Client: The target is a nuclear pore protein from Diplodia seriata.

Target sequence: MNGTSQPSVTYFDPNGDTRLLFNEGKPDEKIFVVSYKTMSLVCDSWDRMLNPNGPFREATQDGPISLPDDDWKGFEILMNIAHLHFKRVPRRINFQLLLSIAVLTEKYGATKIVRPWSREWLKYNKKVVDKPGHEEWLWIAWAFGQDQIFERLAKKLVLEVGAIPVGRLTNSAGVVLDANDTGPHFPPGIFGI

Starting minibinder: GESTWTLEEFKKSIEEIRKKFGNSPDGEQRIERLKRLYKIYLEVKGWDVLTEEEKKELEEILR

Modelled complex:
């Protein structure tokens, strides 16, 4: 069993019709078994992406849908919410998991489903808004409508000449959090004037 | 040699938000945040990075 690529499988629906594949080909490869219909009710992006009669599903011939750029830890939270497993949704999450959720909900347009939890998640994380190494709080503020925090952080970023490269989310240490097209398009170096 | 945030890129970002969020309150709030961010950018870069035609087009978008 050592070195096998047997992925762990999590069922969000015991009779789920759709398999999502994370970290394909890596040691922590994951499969989530989900309901297409449930996912399609969350957001249009999932309806289009997972539609059994859509061009994307035809290309995969009913195999798993690989999501190589998505963080499965944040996605797991979204799947528990979407499939009504509310007791599995933590009331407190750390900064990195909140950022992961913000990235995913922006990518897919799925912010509405986390709203019952996001107030407490934001409250718990507000004390690190101005801490070094938490500049990505800008994306959390964008995603969850924290308009005063967003404007303050955006102005601060412009004044300090620090920039988050457009098209890829990185923290101040340069760690890529999202490979492509997960948020609104900002040109490279927009705040690096 | 600095990167700029062109009016066309700003307009594209509005389209991307609408594709992901539709005409929902979440989408409208994001468009308003994007408009504010573009204004902040222009305040820092100077409004003269836009042509007079582009300023007029932007004014209509911000309406």
């Amino acid at each position: 069993m050592n070195g096998t690529s047997q992925p762990s499988v999590t069922y969000f629906d015991p009779n789920g019709d759709t398999r999502l594949l994370f970290n394909e080909g890596k040691p922590d490869e994951k499969i989530f078994v989900v309901s297409y219909k449930t996912m399609s009710l969350v957001c249009d992006s999932w309806d289009r992406m997972l539609n059994p009669n859509g061009p994307f599903r035809e290309a995969t011939q009913d195999g798993p849908i690989s999501l190589p750029d998505d963080d499965w830890k944040g996605f797991e939270i979204l799947m528990n919410i979407a499939h009504l497993h509310f007791k599995r949704v933590p009331r407190r999450i750390n900064f990195q998991l909140l950022l992961s959720i913000a990235v995913l909900t922006e990518k897919y347009g799925a912010t509405k489903i986390v709203r019952p939890w996001s107030r407490e998640w934001l409250k718990y994380n507000k004390k690190v808004v101005d801490k070094p190494g938490h500049e990505e709080w800008l994306w959390i503020a964008w995603a969850f409508g924290q308009d005063q925090i967003f404007e303050r952080l955006a102005k601060k970023l412009v004044l300090e000449v620090g920039a988050i490269p457009v098209g890829r989310l990185t923290n101040s240490a340069g760690v890529v959090l999202d490979a492509n097209d997960t948020g609104p398009h900002f040109p490279p170096g927009i705040f690096g004037i | 040699g600095e990167s700029t945030w062109t009016l066309e890129e700003f307009k594209k970002s509005i389209e991307e938000i609408r594709k992901k969020f539709g005409n929902s309150p979440d989408g409208e709030q994001r468009i308003e945040r994007l408009k504010r961010l573009y204004k902040i950018y222009l305040e820092v870069k100077g409004w003269d990075v836009l042509t007079e035609e582009e300023k007029k087009e932007l004014e209509e978008i911000l309406r």

Consultant: All structures and binding outcomes here come from computation, not measurement.

Client: What does Ile17→Met do? In the binder's first helix, Ile17 rests against target Trp142.

Consultant: It scores below the starting design, with no reliable binding pose. A compact, branched side chain may fit against the tryptophan better than flexible methionine.

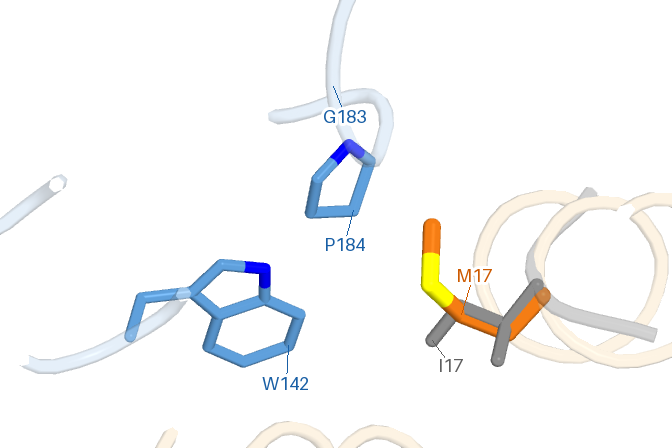
Ile17→Met overlaid on the earlier pose near target Trp142, with the old side chain gray, the new one orange and target residues blue. Dashes in these pictures mark polar contacts in a single prediction; some don't hold up in repeat predictions, and the text doesn't count them.

Client: And Arg30→Gly + Tyr41→His, in the second helix? Arg30 forms a salt bridge with target Glu106, lies against Trp142, and hydrogen-bonds to Thr111 and the Ala143 backbone. Tyr41 grazes target Ile190.

Consultant: The pair is predicted to impair binding, and the binder's placement is uncertain. Losing arginine's network is the likely cause, though neither mutation is tested alone.

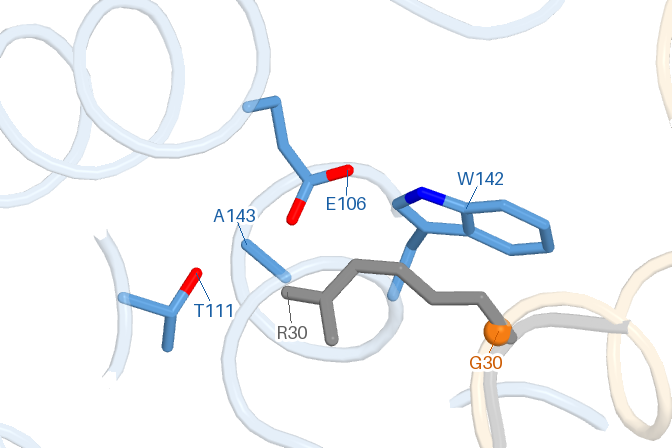
Arg30→Gly overlaid on the earlier pose beside target Glu106, Thr111, Trp142 and Ala143.

Client: How about Glu16→Asp + Arg30→Lys + Leu34→Ala + Tyr41→Phe? Besides the two positions just discussed, Glu16 brushes target His185, and Leu34 meets target Trp142 and Phe186.

Consultant: The calculation disfavors it and finds no convincing complex. Lysine keeps the charge but may not reproduce arginine's hydrogen bonds, while alanine offers less hydrophobic surface.

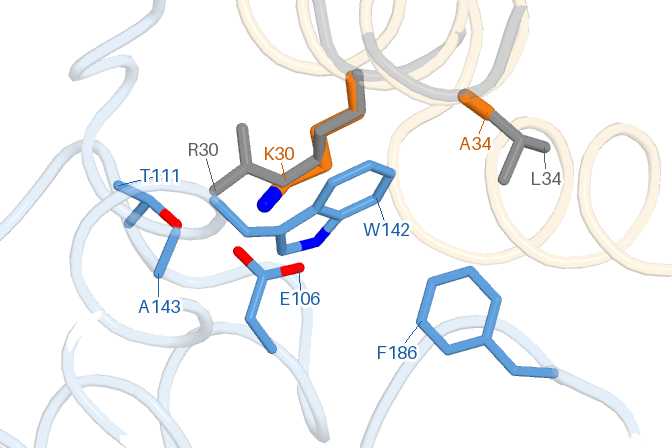
Arg30→Lys + Leu34→Ala overlaid on the earlier pose near target Glu106, Trp142 and Phe186.

Client: What about Glu9→Thr + Glu16→Lys + Leu37→Tyr + Ile40→Pro? On the target, the glutamates skim Pro187 and His185 respectively, Leu37 contacts Phe150 and Phe186, and Ile40 meets Lys155.

Consultant: This set is predicted to be deleterious. No dependable pose emerges. Proline, which disrupts helical hydrogen bonding, is a plausible culprit.

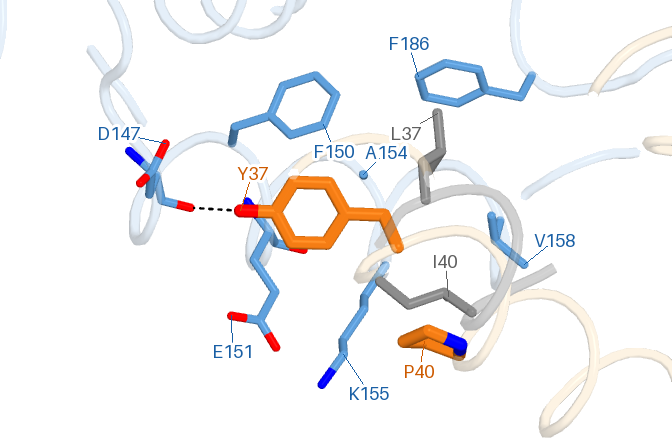
Leu37→Tyr + Ile40→Pro near target Phe150, Lys155 and Phe186.

Client: And Lys19→Trp + Asp26→Gln + Arg30→Tyr + Tyr41→Glu? Positions 30 and 41 change again; Lys19 just reaches target Arg48, and Asp26 forms a salt bridge with target Arg115.

Consultant: It scores below the start and has no clear docking position. Removing the charges behind both salt bridges could explain that.

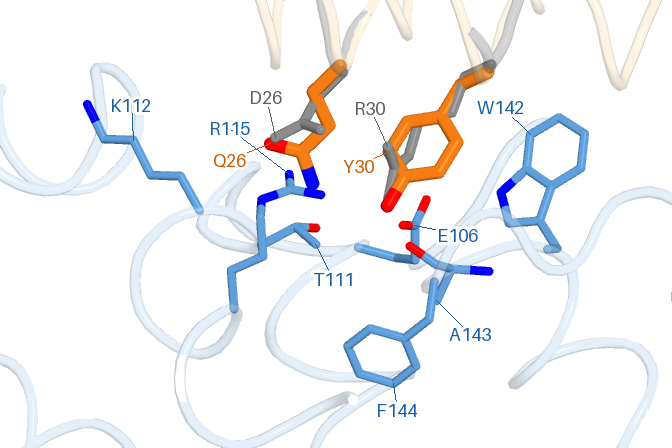
Asp26→Gln + Arg30→Tyr overlaid on the earlier pose near target Glu106, Arg115 and Trp142.

Client: What happens with Glu16→Tyr + Tyr41→Thr, where the old residues lightly touch target His185 and Ile190?

Consultant: They are predicted to impair binding, leaving the pose unresolved. Such faint contacts don't explain the loss. The starting sequence remains the working design.

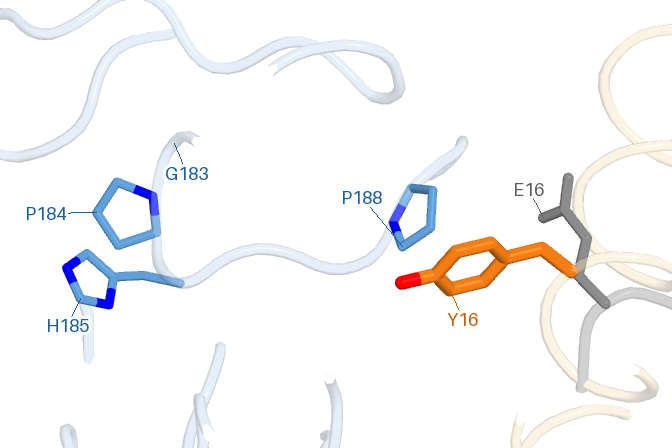
Glu16→Tyr near target Pro184, His185 and Pro188.

Client: How does Phe21→Trp fare? Phe21, in the first helix, lies against Gly109 in a target loop.

Consultant: It scores above the start and becomes the working design. Trp21 keeps that contact and also reaches target Glu106. Glycine leaves its backbone accessible, and the broader ring probably covers this patch more fully.

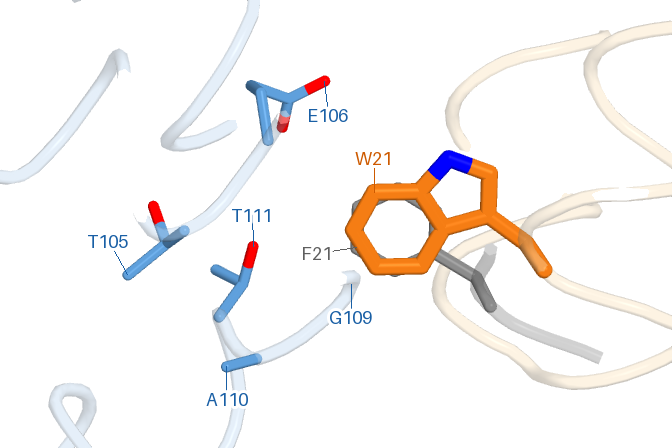
Phe21→Trp beside target Glu106, Gly109 and Thr111.

Client: And Glu16→Arg + Arg30→Lys? Glu16 now rests on target His185, while Arg30 retains its network around target Glu106.

Consultant: This scores far below the working design, without a trustworthy pose. Positive charge alone may be insufficient at position 30, although the charge reversal at 16 could also contribute.

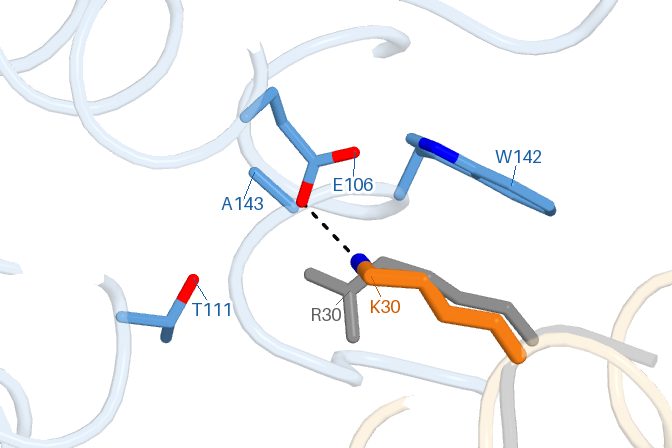
Arg30→Lys among target Glu106, Thr111, Trp142 and Ala143.

Client: What of Ser13→His + Leu34→Phe? Ser13 hydrogen-bonds to the target's His185 backbone, and Leu34 sits against target Trp142.

Consultant: The pair is disfavored by the calculation. His13 instead contacts target Pro188 and bonds to its backbone, while Phe34 stays on Trp142. Binder Trp5 and Leu37 gain contacts with target Ile193 and Ile190, respectively. These contacts don't account for the decline.

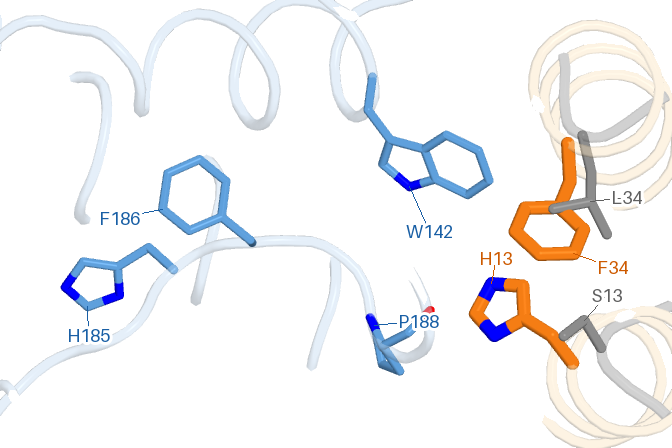
Ser13→His + Leu34→Phe near target Trp142, His185 and Pro188.

Client: And Glu2→Ala + Lys20→Arg? Glu2, in the binder's opening loop, grazes target Pro188 and Gly189. Lys20 hydrogen-bonds to the target's Glu106 backbone.

Consultant: Together they are predicted to be deleterious. Arg20 bonds to the backbones of target Glu106 and Lys107 and lies along Lys107, Tyr108 and Gly109. Ala2 skims target Val166, Gly192 and Ile193. The cause is unclear, but added contacts evidently don't guarantee a better prediction.

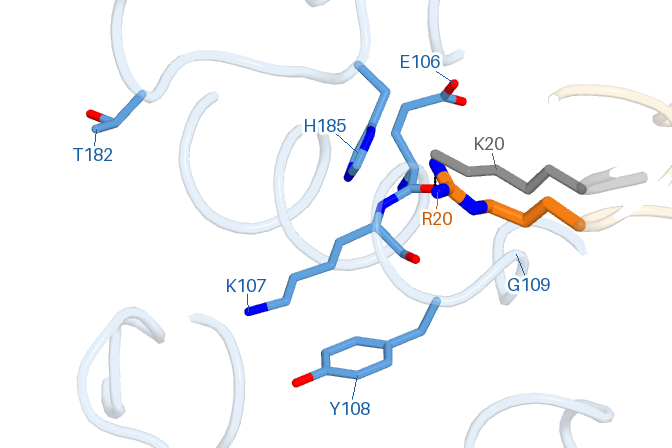
Lys20→Arg beside target Glu106, Lys107, Tyr108 and Gly109.

Client: How about Trp5→Phe + Arg30→Phe? Trp5, in the opening loop, leans on target Pro187, and Arg30 links target Glu106, Thr111, Trp142 and Ala143.

Consultant: The calculation strongly disfavors this design and cannot place it reliably. Phenylalanine at 30 can supply neither a salt bridge nor side-chain hydrogen bonds, which probably matters.

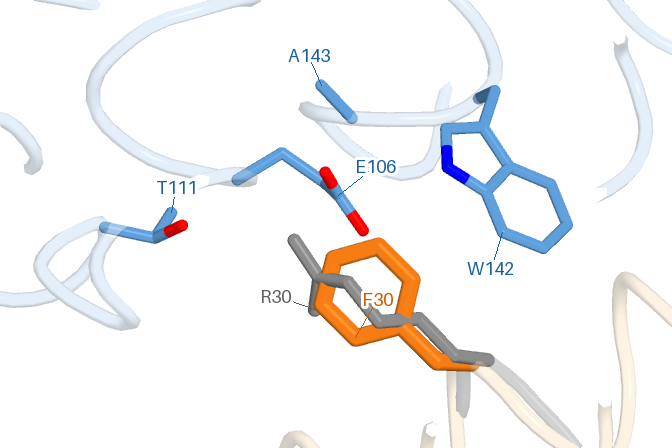
Arg30→Phe among target Glu106, Thr111, Trp142 and Ala143.

Client: And Asp26→Phe + Leu34→Phe? Asp26 pairs with target Arg115, and Leu34 touches target Trp142.

Consultant: They are predicted to impair binding greatly, with no credible pose. The earlier design containing Phe34 still docks, so suspicion falls on the lost salt bridge, though that mutation isn't isolated.

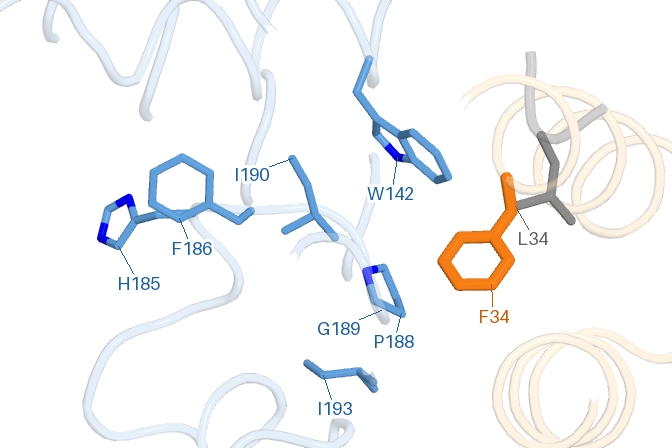
Leu34→Phe near target Trp142, Phe186 and Ile190.

Client: What does Trp5→Phe + Phe10→Leu do? Trp5 contacts target Pro187, while Phe10, in the first helix, has no lasting target contact.

Consultant: It scores far above the working design, and both mutations carry forward. The binder shifts, with Phe5 against target Gly189. The smaller side chains may let it settle differently, but neither earns separate credit. Phe5's presence here also points toward Arg30→Phe as the problem in the earlier pairing.

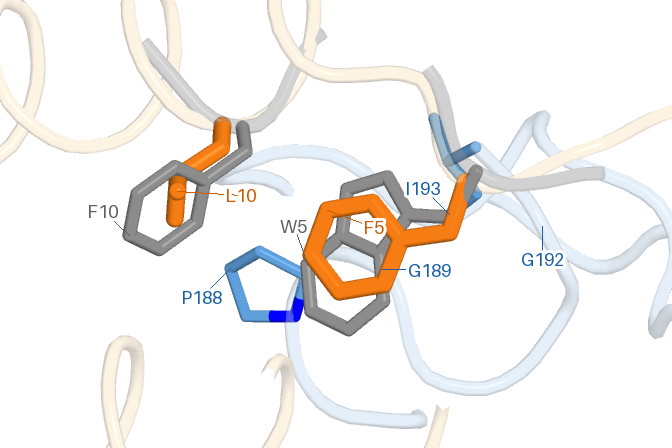
Trp5→Phe + Phe10→Leu near target Pro188 and Gly189, with the old binder overlaid on the new pose.

Client: And Gln29→Gly + Leu37→Phe, in the second helix? Gln29 has no consistent target partner, and Leu37 now touches target Phe150 and Ile190.

Consultant: This is predicted to improve binding and becomes the working design. The pose shifts again. Phe37 keeps both contacts and adds target Ala154, Val158 and Ile193, while binder Arg33 gains packing against target Asp147. The larger ring plausibly fills a hydrophobic patch, although Gly29 may contribute.

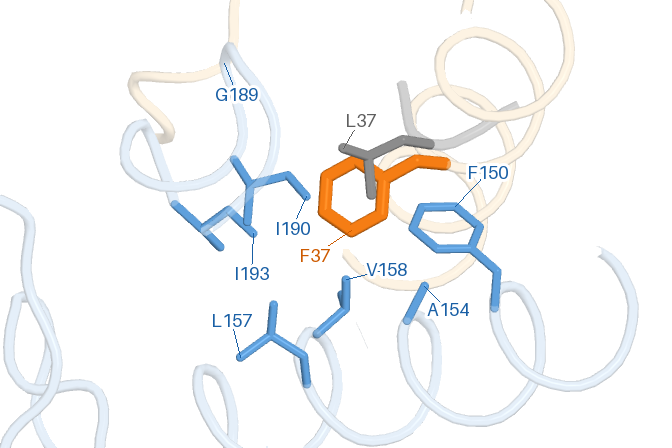
Leu37→Phe among target Phe150, Ala154, Val158, Ile190 and Ile193.

Client: What about Ser13→Gly + Glu32→Gln + Arg36→Ala + Trp47→Tyr? Ser13 now brushes target Pro188 and Gly189, and Arg36 lies against target Glu151, forming a salt bridge. Glu32 and Trp47 lack stable target contacts.

Consultant: The combination is predicted to be beneficial and is kept. Ala36 still touches Glu151, binder Ile40 gains target Ala154, and the other new residues make no persistent target contact. That salt bridge appears dispensable. A smaller residue may let the helices sit closer, but the individual effects can't be separated.

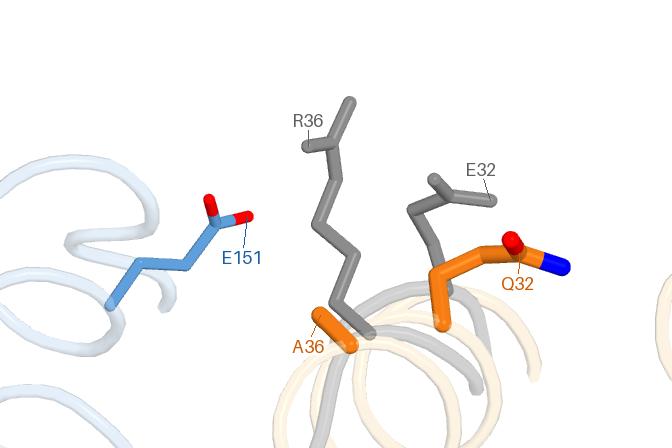
Arg36→Ala + Glu32→Gln near target Glu151.

Client: Which design is best overall?

Consultant: The current working design: GESTFTLEELKKGIEEIRKKWGNSPDGEGRIQRLKAFYKIYLEVKGYDVLTEEEKKELEEILR

It carries Trp5→Phe + Phe10→Leu + Ser13→Gly + Phe21→Trp + Gln29→Gly + Glu32→Gln + Arg36→Ala + Leu37→Phe + Trp47→Tyr. It scores far above the start, and its interface is predicted with confidence.

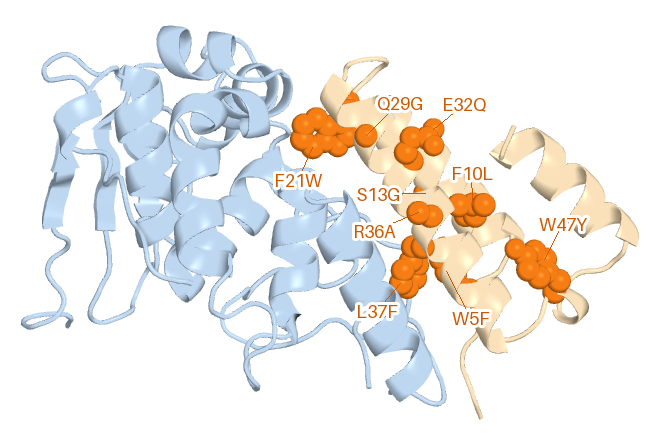
The final complex, with the target pale blue, the binder pale orange and side chains that differ from the start as orange spheres.

Client: So what does this target want from a binder?

Consultant: The predictions favor polar anchors beside hydrophobic packing. Binder Arg30 ties together target Glu106, Thr111, Trp142 and Ala143, while Asp26 and Arg33 pair with target Arg115 and Asp147. Lysines at binder positions 20 and 45 bond to the target's backbone.

For packing, they favor branched Ile17 and Leu34 against target Trp142, a broad Trp21 ring over target Gly109, and Phe37 among target Phe150, Ala154, Val158 and Ile190. Binder Ile40, Tyr41 and Val44 extend that surface. Smaller residues at 5, 10 and 36 are favored in the combinations tried.

They argue against methionine at 17 and, less directly, against replacing Arg30 or Asp26, resizing Leu34, or putting proline in the second helix. Those last cautions rest on designs with several mutations at once.